# Designing an antibody Fv against a RelE-family toxin

The target is a Flavobacteriales RelE-family toxin from a toxin-antitoxin system, or possibly one domain of it: MWKLEWTPEAEMQYYDILSYWTNHNKSNSYSMKIMNEVEKSEDLLIYNPFIGQEHYLSTPYFKIRSLLVLKNFSIIYRITEKIEILSFWDNRNDPTKLERLTL

The starting Fv, numbered sequentially along its heavy (H:) and light (L:) chains, is: VH: EVQLVESGGGLVQPGGSLRLSCAASGFTFPYYSMHWVRQAPGKGLEWVASILVFIDLKSYADSVKGRFTISADTSKNTAYLQMNSLRAEDTAVYYCARTTGPFNIRYGLAYWGQGTLVTVSS VL: DIQMTQSPSSLSASVGDRVTITCRASQSVSLYLAWYQQKPGKAPKLLIYSVDYLQSGVPSRFSGSRSGTDFTLTISSLQPEDFATYYCQQSRSLPWTFGQGTKVEIK

Structure prediction before any mutation:
Amino acid sequence: MWKLEWTPEAEMQYYDILSYWTNHNKSNSYSMKIMNEVEKSEDLLIYNPFIGQEHYLSTPYFKIRSLLVLKNFSIIYRITEKIEILSFWDNRNDPTKLERLTL
Amino acid sequence: EVQLVESGGGLVQPGGSLRLSCAASGFTFPYYSMHWVRQAPGKGLEWVASILVFIDLKSYADSVKGRFTISADTSKNTAYLQMNSLRAEDTAVYYCARTTGPFNIRYGLAYWGQGTLVTVSS
Amino acid sequence: DIQMTQSPSSLSASVGDRVTITCRASQSVSLYLAWYQQKPGKAPKLLIYSVDYLQSGVPSRFSGSRSGTDFTLTISSLQPEDFATYYCQQSRSLPWTFGQGTKVEIK
């Protein structure tokens, strides 16, 4: 099984999404659903990190993969000796903001 | 530096109530889950309750459901455990604890307070 | 609920001995297994999380391993400060559950 770590930036994005939906809905039920699906996704990645699709921001020197969560979110990650979660991304956001991962 | 300081323990009669406090410092309190773990004299560790502060998600051990309420006050960086209908088997040292990371409850409890003793006795 | 069965309940050992403590989960906990050390009158101290990640400040003589639902804490060469009670804990799902503890005593 693979080790899995979140970057500080990815952790903040995940926290912000959970907080946003809890405040917007005046309920934590959707945030719990997101958390449960992220936990399932982490379990899948730990057993096989190659299940995600190669992301269009990949370069020959920096390979990025994406795994869909609840249709509206993506786990953006790379594989080294470990799985590194680079972003928890709302797919409705401006995609140019995600380009910072390759800079 | 991360610090957790429990208070509010003491002697109480069966059926009584106590409120425990866990004052937190050295981290961004709303980002984390806070946990209560208890240890009866001469016994092992038992998880009691958790709160994921930023979404107010509360969970309880079956042994305390309906009697205990966990809460947090982000303006005071403090978690609480309201304990009602206390029983002799609730006698324990109560620890508050925080996980290693801000929202991931699955990496164990890296930071612990010193504990506060609750004694439920006639 | 996931039950954690820890063995042995106690052991006696000498400084320098290799010590092995085992913990069995009643169902899969994936990699979400932690080990704690507790000395009398003190709070537990996290030693290892995610089966084999050493917490910061923990000596390298401590190691963890997994085989299916069986988990092992190993102390490669027991030191005087290692006489304590050790607990495993699953953090896969709530309610979190601890093993019963293993007391390591001086022989």

All structures and outcomes here come from computation, not from experiment.

## H:Y31L and H:Y107V

Should we expect H:Y31L with H:Y107V to boost binding?

No, a decline is predicted, so the starting Fv remains the parent sequence. In CDR-H1, leucine keeps tyrosine's contact with target Y15 but loses M12. In CDR-H3, valine cannot replace tyrosine's hydrogen bond to the backbone of target L4. Either loss could be responsible.

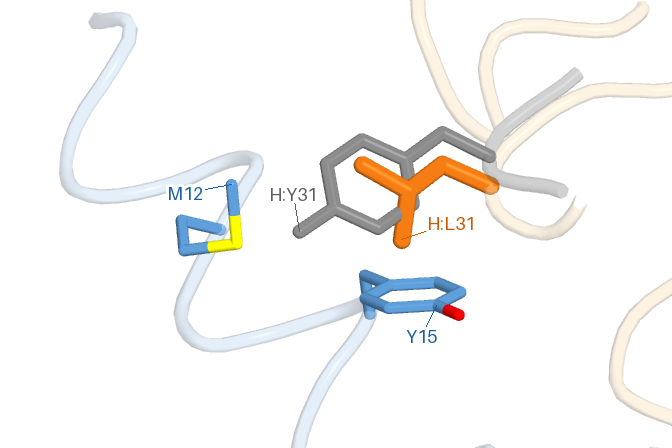
H:Y31L beside target M12 and Y15, with the old side chain gray, the new one orange and target residues blue. Each close-up shows one of several predicted models, with close polar atoms joined by dashes; the text goes by what most predictions agree on, which may be fewer bonds.

## H:L57Y and H:F103S

Do H:L57Y and H:F103S make the association less stable?

No, predicted stability is about the same, and neither is kept. H:Y57 lies against target M32, as leucine does. In CDR-H3, phenylalanine nestles against target W6, E11 and Y14, whereas serine only brushes E11, Y14 and Y15. That packing may be dispensable, or H:Y57 may compensate.

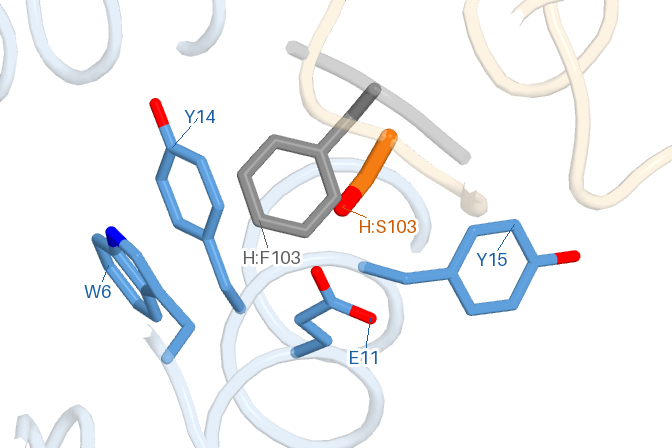
H:F103S with target W6, E11, Y14 and Y15.

## H:F54E and L:L31I

What is the binding verdict on H:F54E with L:L31I?

Indifferent: no real change is predicted, and the parent sequence stands. In CDR-H2, glutamate gives up phenylalanine's contact with target L18 but keeps Y15 and hydrogen-bonds to S19, plausibly a fair exchange. In CDR-L1, isoleucine turns glancing contacts into packing against target L4 and I46, while L:D52 settles against K3.

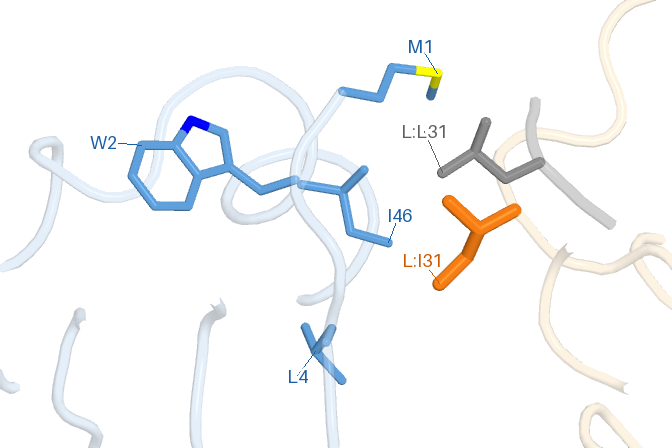
L:L31I with target M1, W2, L4 and I46.

## H:F54D

How does H:F54D affect recognition of the target?

Predicted recognition suffers badly, and the substitution is dropped. Phenylalanine covers target Y15 and L18; with aspartate, no reliable binding mode emerges. Since glutamate is tolerated alongside L:L31I, charge alone seems an incomplete explanation. Aspartate may be too short to lie along Y15 or reach S19.

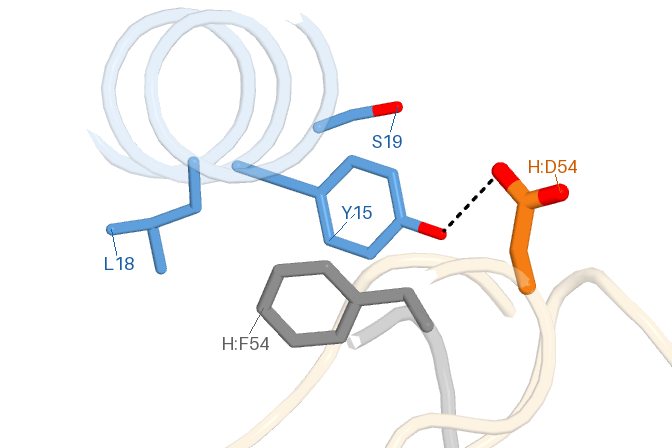
H:F54D with target Y15, L18 and S19.

## H:I55T

Should we expect H:I55T to boost binding?

No, a steep decline is predicted, so isoleucine stays. This CDR-H2 residue rests on target L18 and T22 and makes a backbone hydrogen bond to N28. Threonine leaves the complex without a trustworthy arrangement, perhaps because a smaller, polar side chain covers this patch poorly.

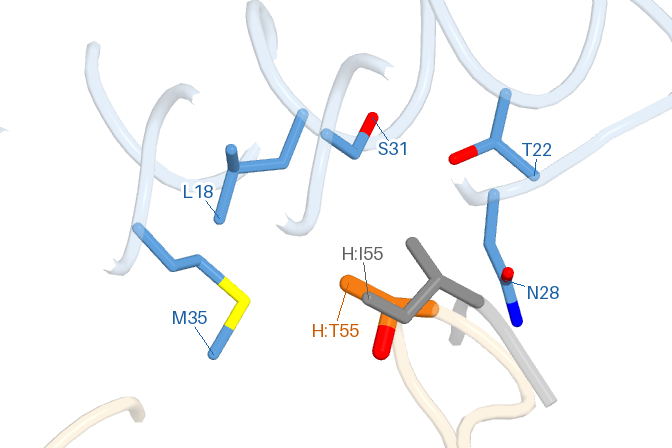
H:I55T laid onto the parent's pose, with target L18, T22, N28, S31 and M35.

## L:L31I

Does L:L31I alone make the association less stable?

No, modelled stability is about the same, and the parent sequence is retained. Leucine grazes target M1, W2 and I46. Isoleucine sits more firmly against K3 and I46, and L:Y32 also meets I46, yet the added contact brings no clear benefit. This also suggests that L:L31I is not masking a large penalty from H:F54E.

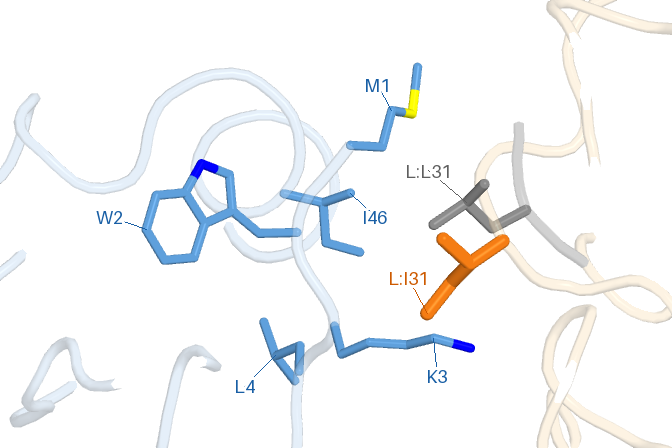
L:L31I with target M1, W2, K3, L4 and I46.

## H:I55W

What is the binding verdict on H:I55W?

Strongly unfavorable: much weaker binding is predicted, and it is discarded. Isoleucine's fit against target L18, T22 and N28 gives way to an uncertain placement of the binder. Tryptophan is hydrophobic but bulky, so the site probably selects for shape too.

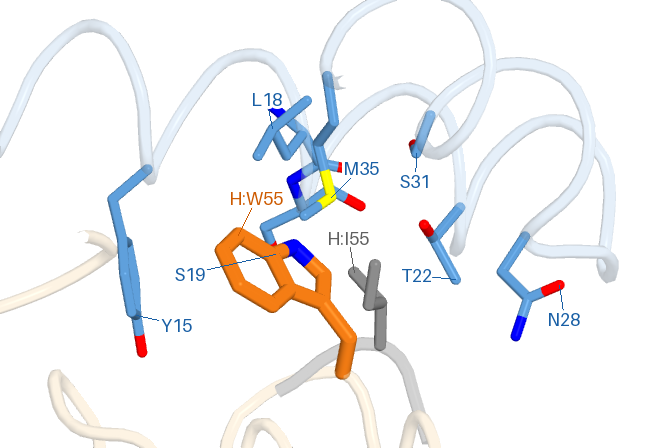
H:I55W with target Y15, L18, S19, T22, N28, S31 and M35.

## H:P30F and L:D52E

What do H:P30F and L:D52E do to recognition?

Predicted recognition suffers, and neither is adopted. In CDR-H1, phenylalanine merely trades a faint contact with target Y15 for one with S19. In CDR-L2, glutamate loses aspartate's salt bridge to target K3 despite having the same charge. That loss is a plausible cause, though the pairing leaves it unproven.

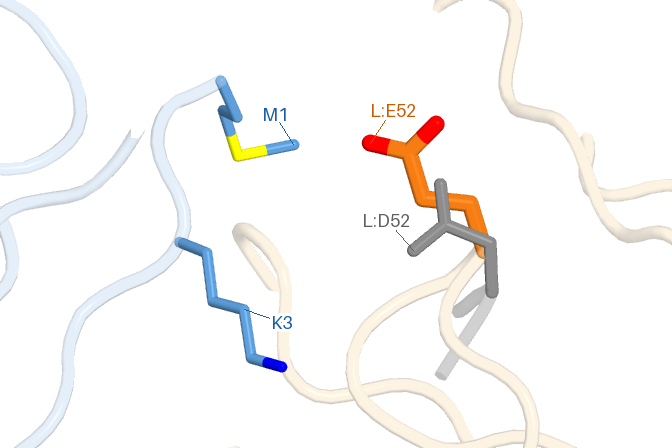
L:D52E with target M1 and K3.

## H:P30R and H:P102R

Should we expect H:P30R with H:P102R to boost binding?

Yes, a boost is predicted, and this design becomes the parent sequence. H:R30 has no lasting target contact here. In CDR-H3, H:R102 skims target E11 and M12, where proline skims only E11. Such slight contacts hardly explain the gain; attraction to acidic E11 or altered loop flexibility might contribute.

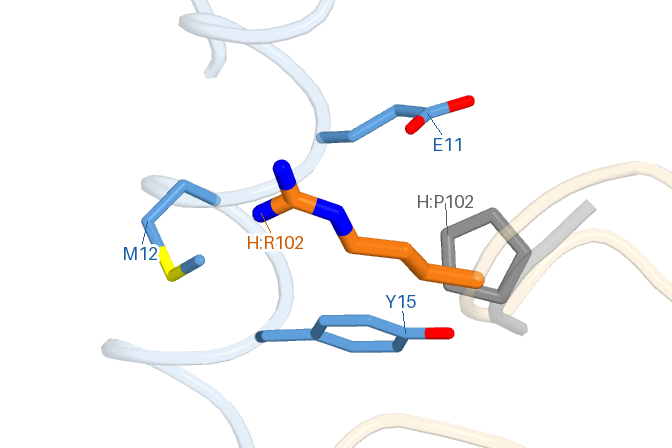
H:P102R with target E11, M12 and Y15.

## H:F103R

Does H:F103R make the association less stable?

Yes, it is predicted to be less stable, so phenylalanine stays. Arginine keeps contact with target E11 but loses the aromatic W6 and Y14. Because serine is tolerated alongside H:L57Y, lost packing may not be the whole reason. A long, charged side chain may fit poorly here, especially next to H:R102.

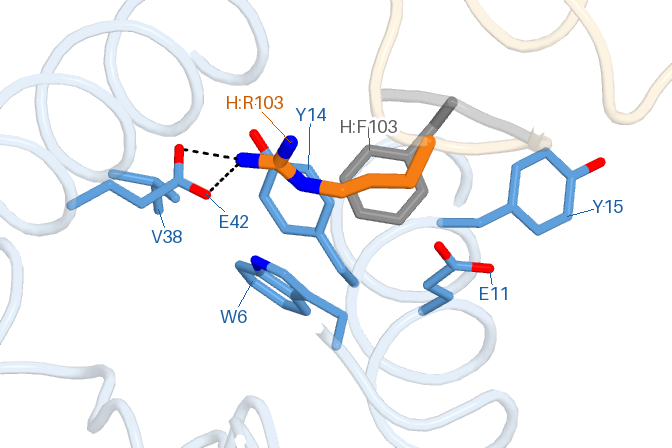
H:F103R with target W6, E11, Y14, Y15, V38 and E42.

## H:R106N

What is the binding verdict on H:R106N?

Unfavorable: weaker binding is predicted, and the parent sequence is unchanged. From CDR-H3, arginine lies along target E39 and forms salt bridges with E42 and D43. Short, neutral asparagine holds none of these, suggesting that this acidic helix face calls for reach and positive charge.

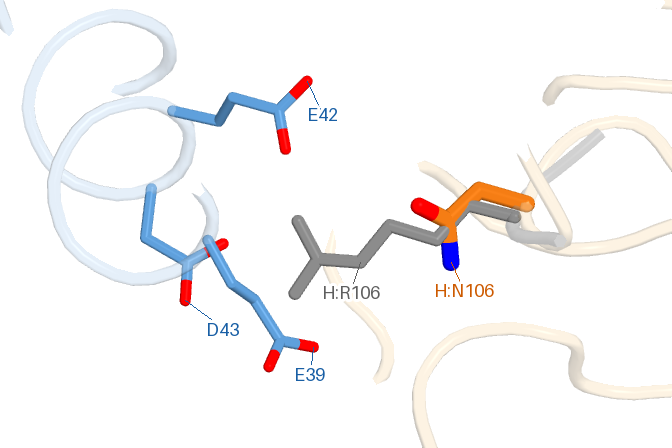
H:R106N with target E39, E42 and D43.

## H:R106K and L:S30E

How do H:R106K and L:S30E affect recognition?

Predicted recognition looks essentially the same, and neither is carried forward. Lysine still lies along target E39 and pairs with it instead of E42 and D43; L:R92 gains a salt bridge to E39 too. In CDR-L1, glutamate packs against target M1, I46 and Y47, improving on serine's light touch, but brings negative charge near D43. Gains and losses may cancel.

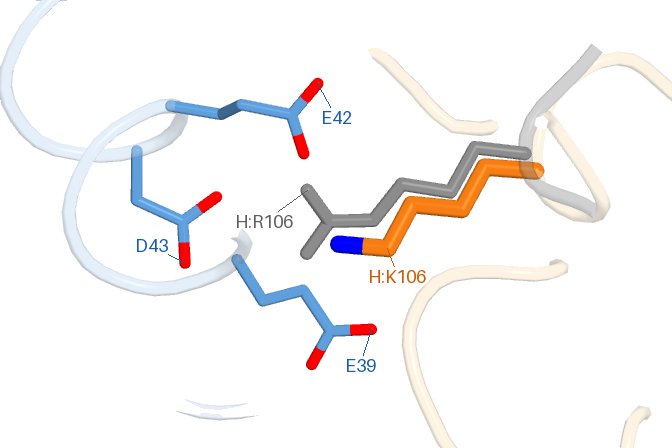
H:R106K with target E39, E42 and D43.

## H:I55H and L:S30N

Should we expect H:I55H with L:S30N to boost binding?

No, a sharp decline is predicted, and both are dropped. No dependable complex is modelled, so the new contacts are unknown. Histidine puts a polar ring where isoleucine meets target L18 and T22, while asparagine replaces a serine that only grazes M1, D43 and I46. The threonine and tryptophan results make H:I55H the likelier cause.

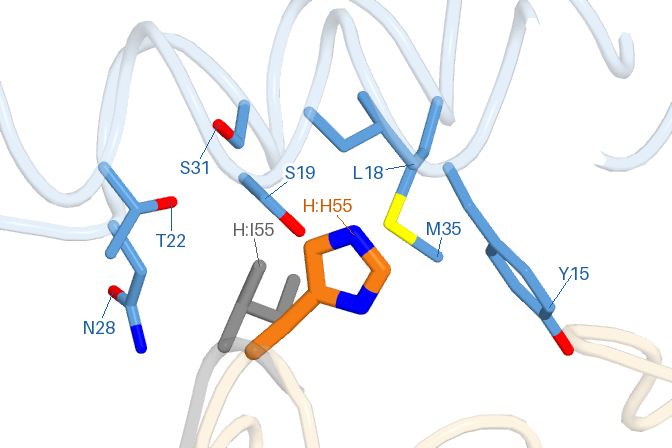
H:I55H laid onto the parent's pose, with target Y15, L18, S19, T22, N28, S31 and M35.

## L:Y32L

Does L:Y32L make the association less stable?

No, predicted stability is about the same, and tyrosine is retained. This CDR-L1 ring only skirts target E42, D43 and I46, and leucine makes no persistent contact. In this parent sequence there seems little to lose.

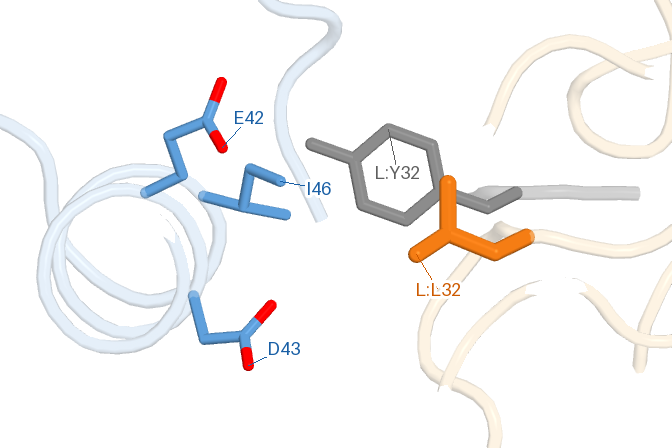
L:Y32L with target E42, D43 and I46.

## H:Y31F

What is the binding verdict on H:Y31F?

Unfavorable: weaker binding is predicted, so tyrosine stays. Phenylalanine preserves the packing on target M12 and Y15, while H:I55 shifts from T22 toward S31 and M35. Tyrosine's hydroxyl, which leucine also lacks, may matter, but the contacts do not show how.

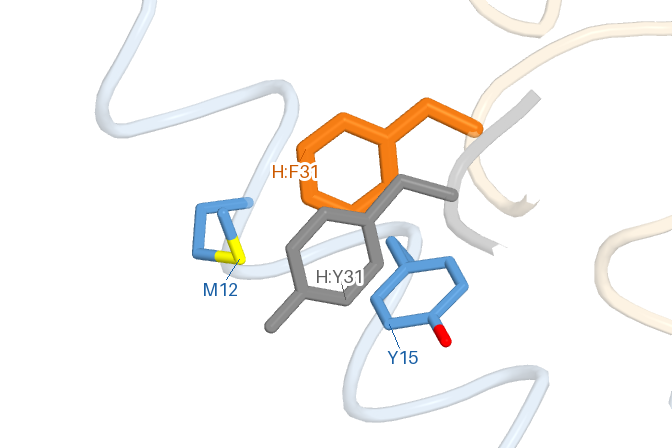
H:Y31F with target M12 and Y15.

## L:L94R

What does L:L94R do to recognition?

Predicted recognition improves, making this design the parent sequence. In CDR-L3, leucine has no consistent target contact, whereas arginine just reaches target E39. No salt bridge appears, so the benefit may come from longer-range attraction to the acidic patch of E39, E42 and D43.

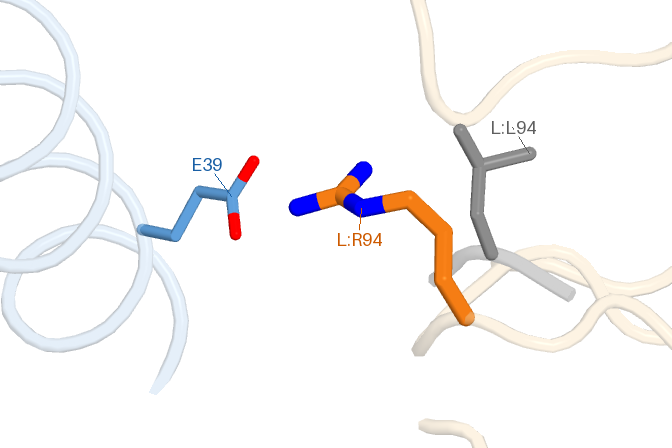
L:L94R with target E39.

## H:R30P and H:L109F

Should we expect H:R30P with H:L109F to boost binding?

No, little change is predicted, and the parent sequence stands. Restoring proline removes a hydrogen bond that H:R30 now makes to target Y15. In CDR-H3, neither leucine nor phenylalanine engages the target. Unless H:L109F compensates, this hints that H:P102R supplies more of the earlier gain than H:P30R.

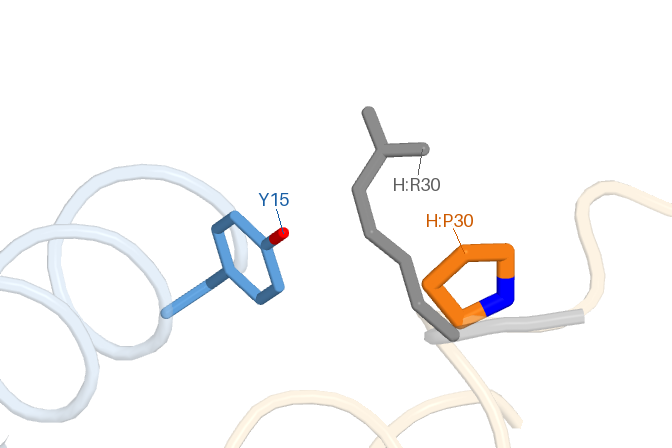
H:R30P with target Y15.

## H:I55L and L:S30I

Do H:I55L and L:S30I make the association less stable?

No, it is predicted to become more stable, and both are kept. H:L55 preserves the packing on target L18 and the backbone hydrogen bond to N28, exchanging T22 for S31. L:I30 replaces serine's faint contacts with packing against target M1, D43, I46 and Y47, without glutamate's charge. Nearby, L:S28 gains a hydrogen bond to Y47 and L:Y32 one to D43. Both side chains seem to suit their largely nonpolar sites, but their contributions cannot be separated.

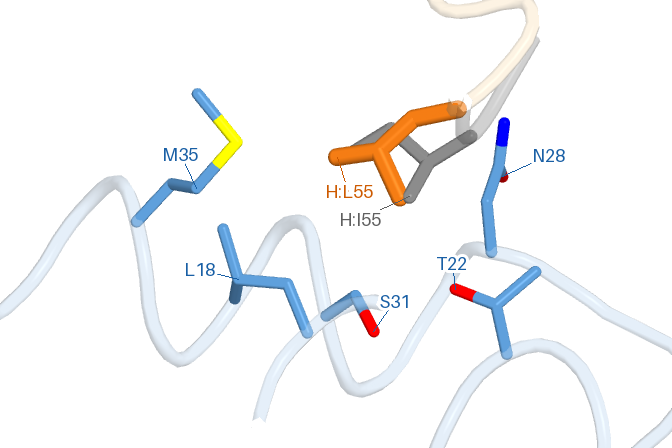
H:I55L with target L18, T22, N28, S31 and M35.

## What this target wants from a binder

The best design carries H:P30R, H:I55L, H:P102R, L:S30I and L:L94R. It is predicted to bind far better than the starting Fv, with a confidently modelled interface: VH: EVQLVESGGGLVQPGGSLRLSCAASGFTFRYYSMHWVRQAPGKGLEWVASILVFLDLKSYADSVKGRFTISADTSKNTAYLQMNSLRAEDTAVYYCARTTGRFNIRYGLAYWGQGTLVTVSS VL: DIQMTQSPSSLSASVGDRVTITCRASQSVILYLAWYQQKPGKAPKLLIYSVDYLQSGVPSRFSGSRSGTDFTLTISSLQPEDFATYYCQQSRSRPWTFGQGTKVEIK

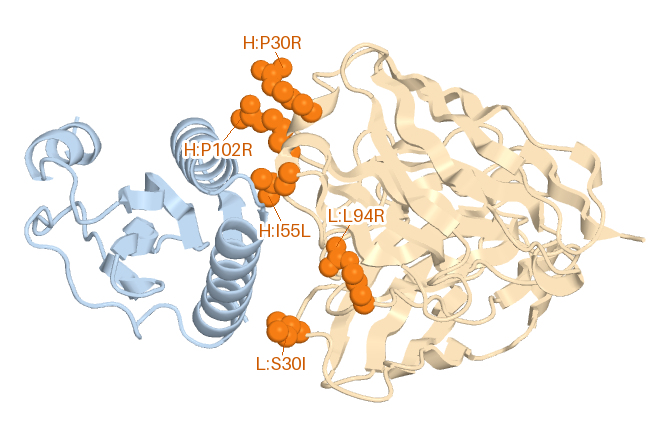
The final complex, with the target pale blue, the binder pale orange and side chains that differ from the start as orange spheres.

Along the target's helical surface from M12 to M35, the predictions favor closely fitted heavy-chain packing. H:55 appears most demanding, preferring isoleucine or leucine against target L18, with a backbone hydrogen bond to N28. They also favor tyrosine at H:31 against M12 and Y15. Phenylalanine suits H:54, though glutamate appears tolerable, and H:L52 and H:L57 cover target M35 and M32.

Near the target's acidic residues, the predictions favor long, positive side chains: H:R106 for E42 and D43, L:R92 for D43, L:R94 toward E39, and H:R102, which forms a salt bridge with E11 in the final model. Lysine may serve at H:106. Around the target's N-terminus, I46 and Y47, they favor retaining the L:D52 salt bridge to K3 and, as part of a paired substitution, isoleucine at L:30.

The predictions argue against polar or bulky residues at H:55, aspartate at H:54, arginine at H:103, a short neutral residue at H:106, and even the modest step from tyrosine to phenylalanine at H:31.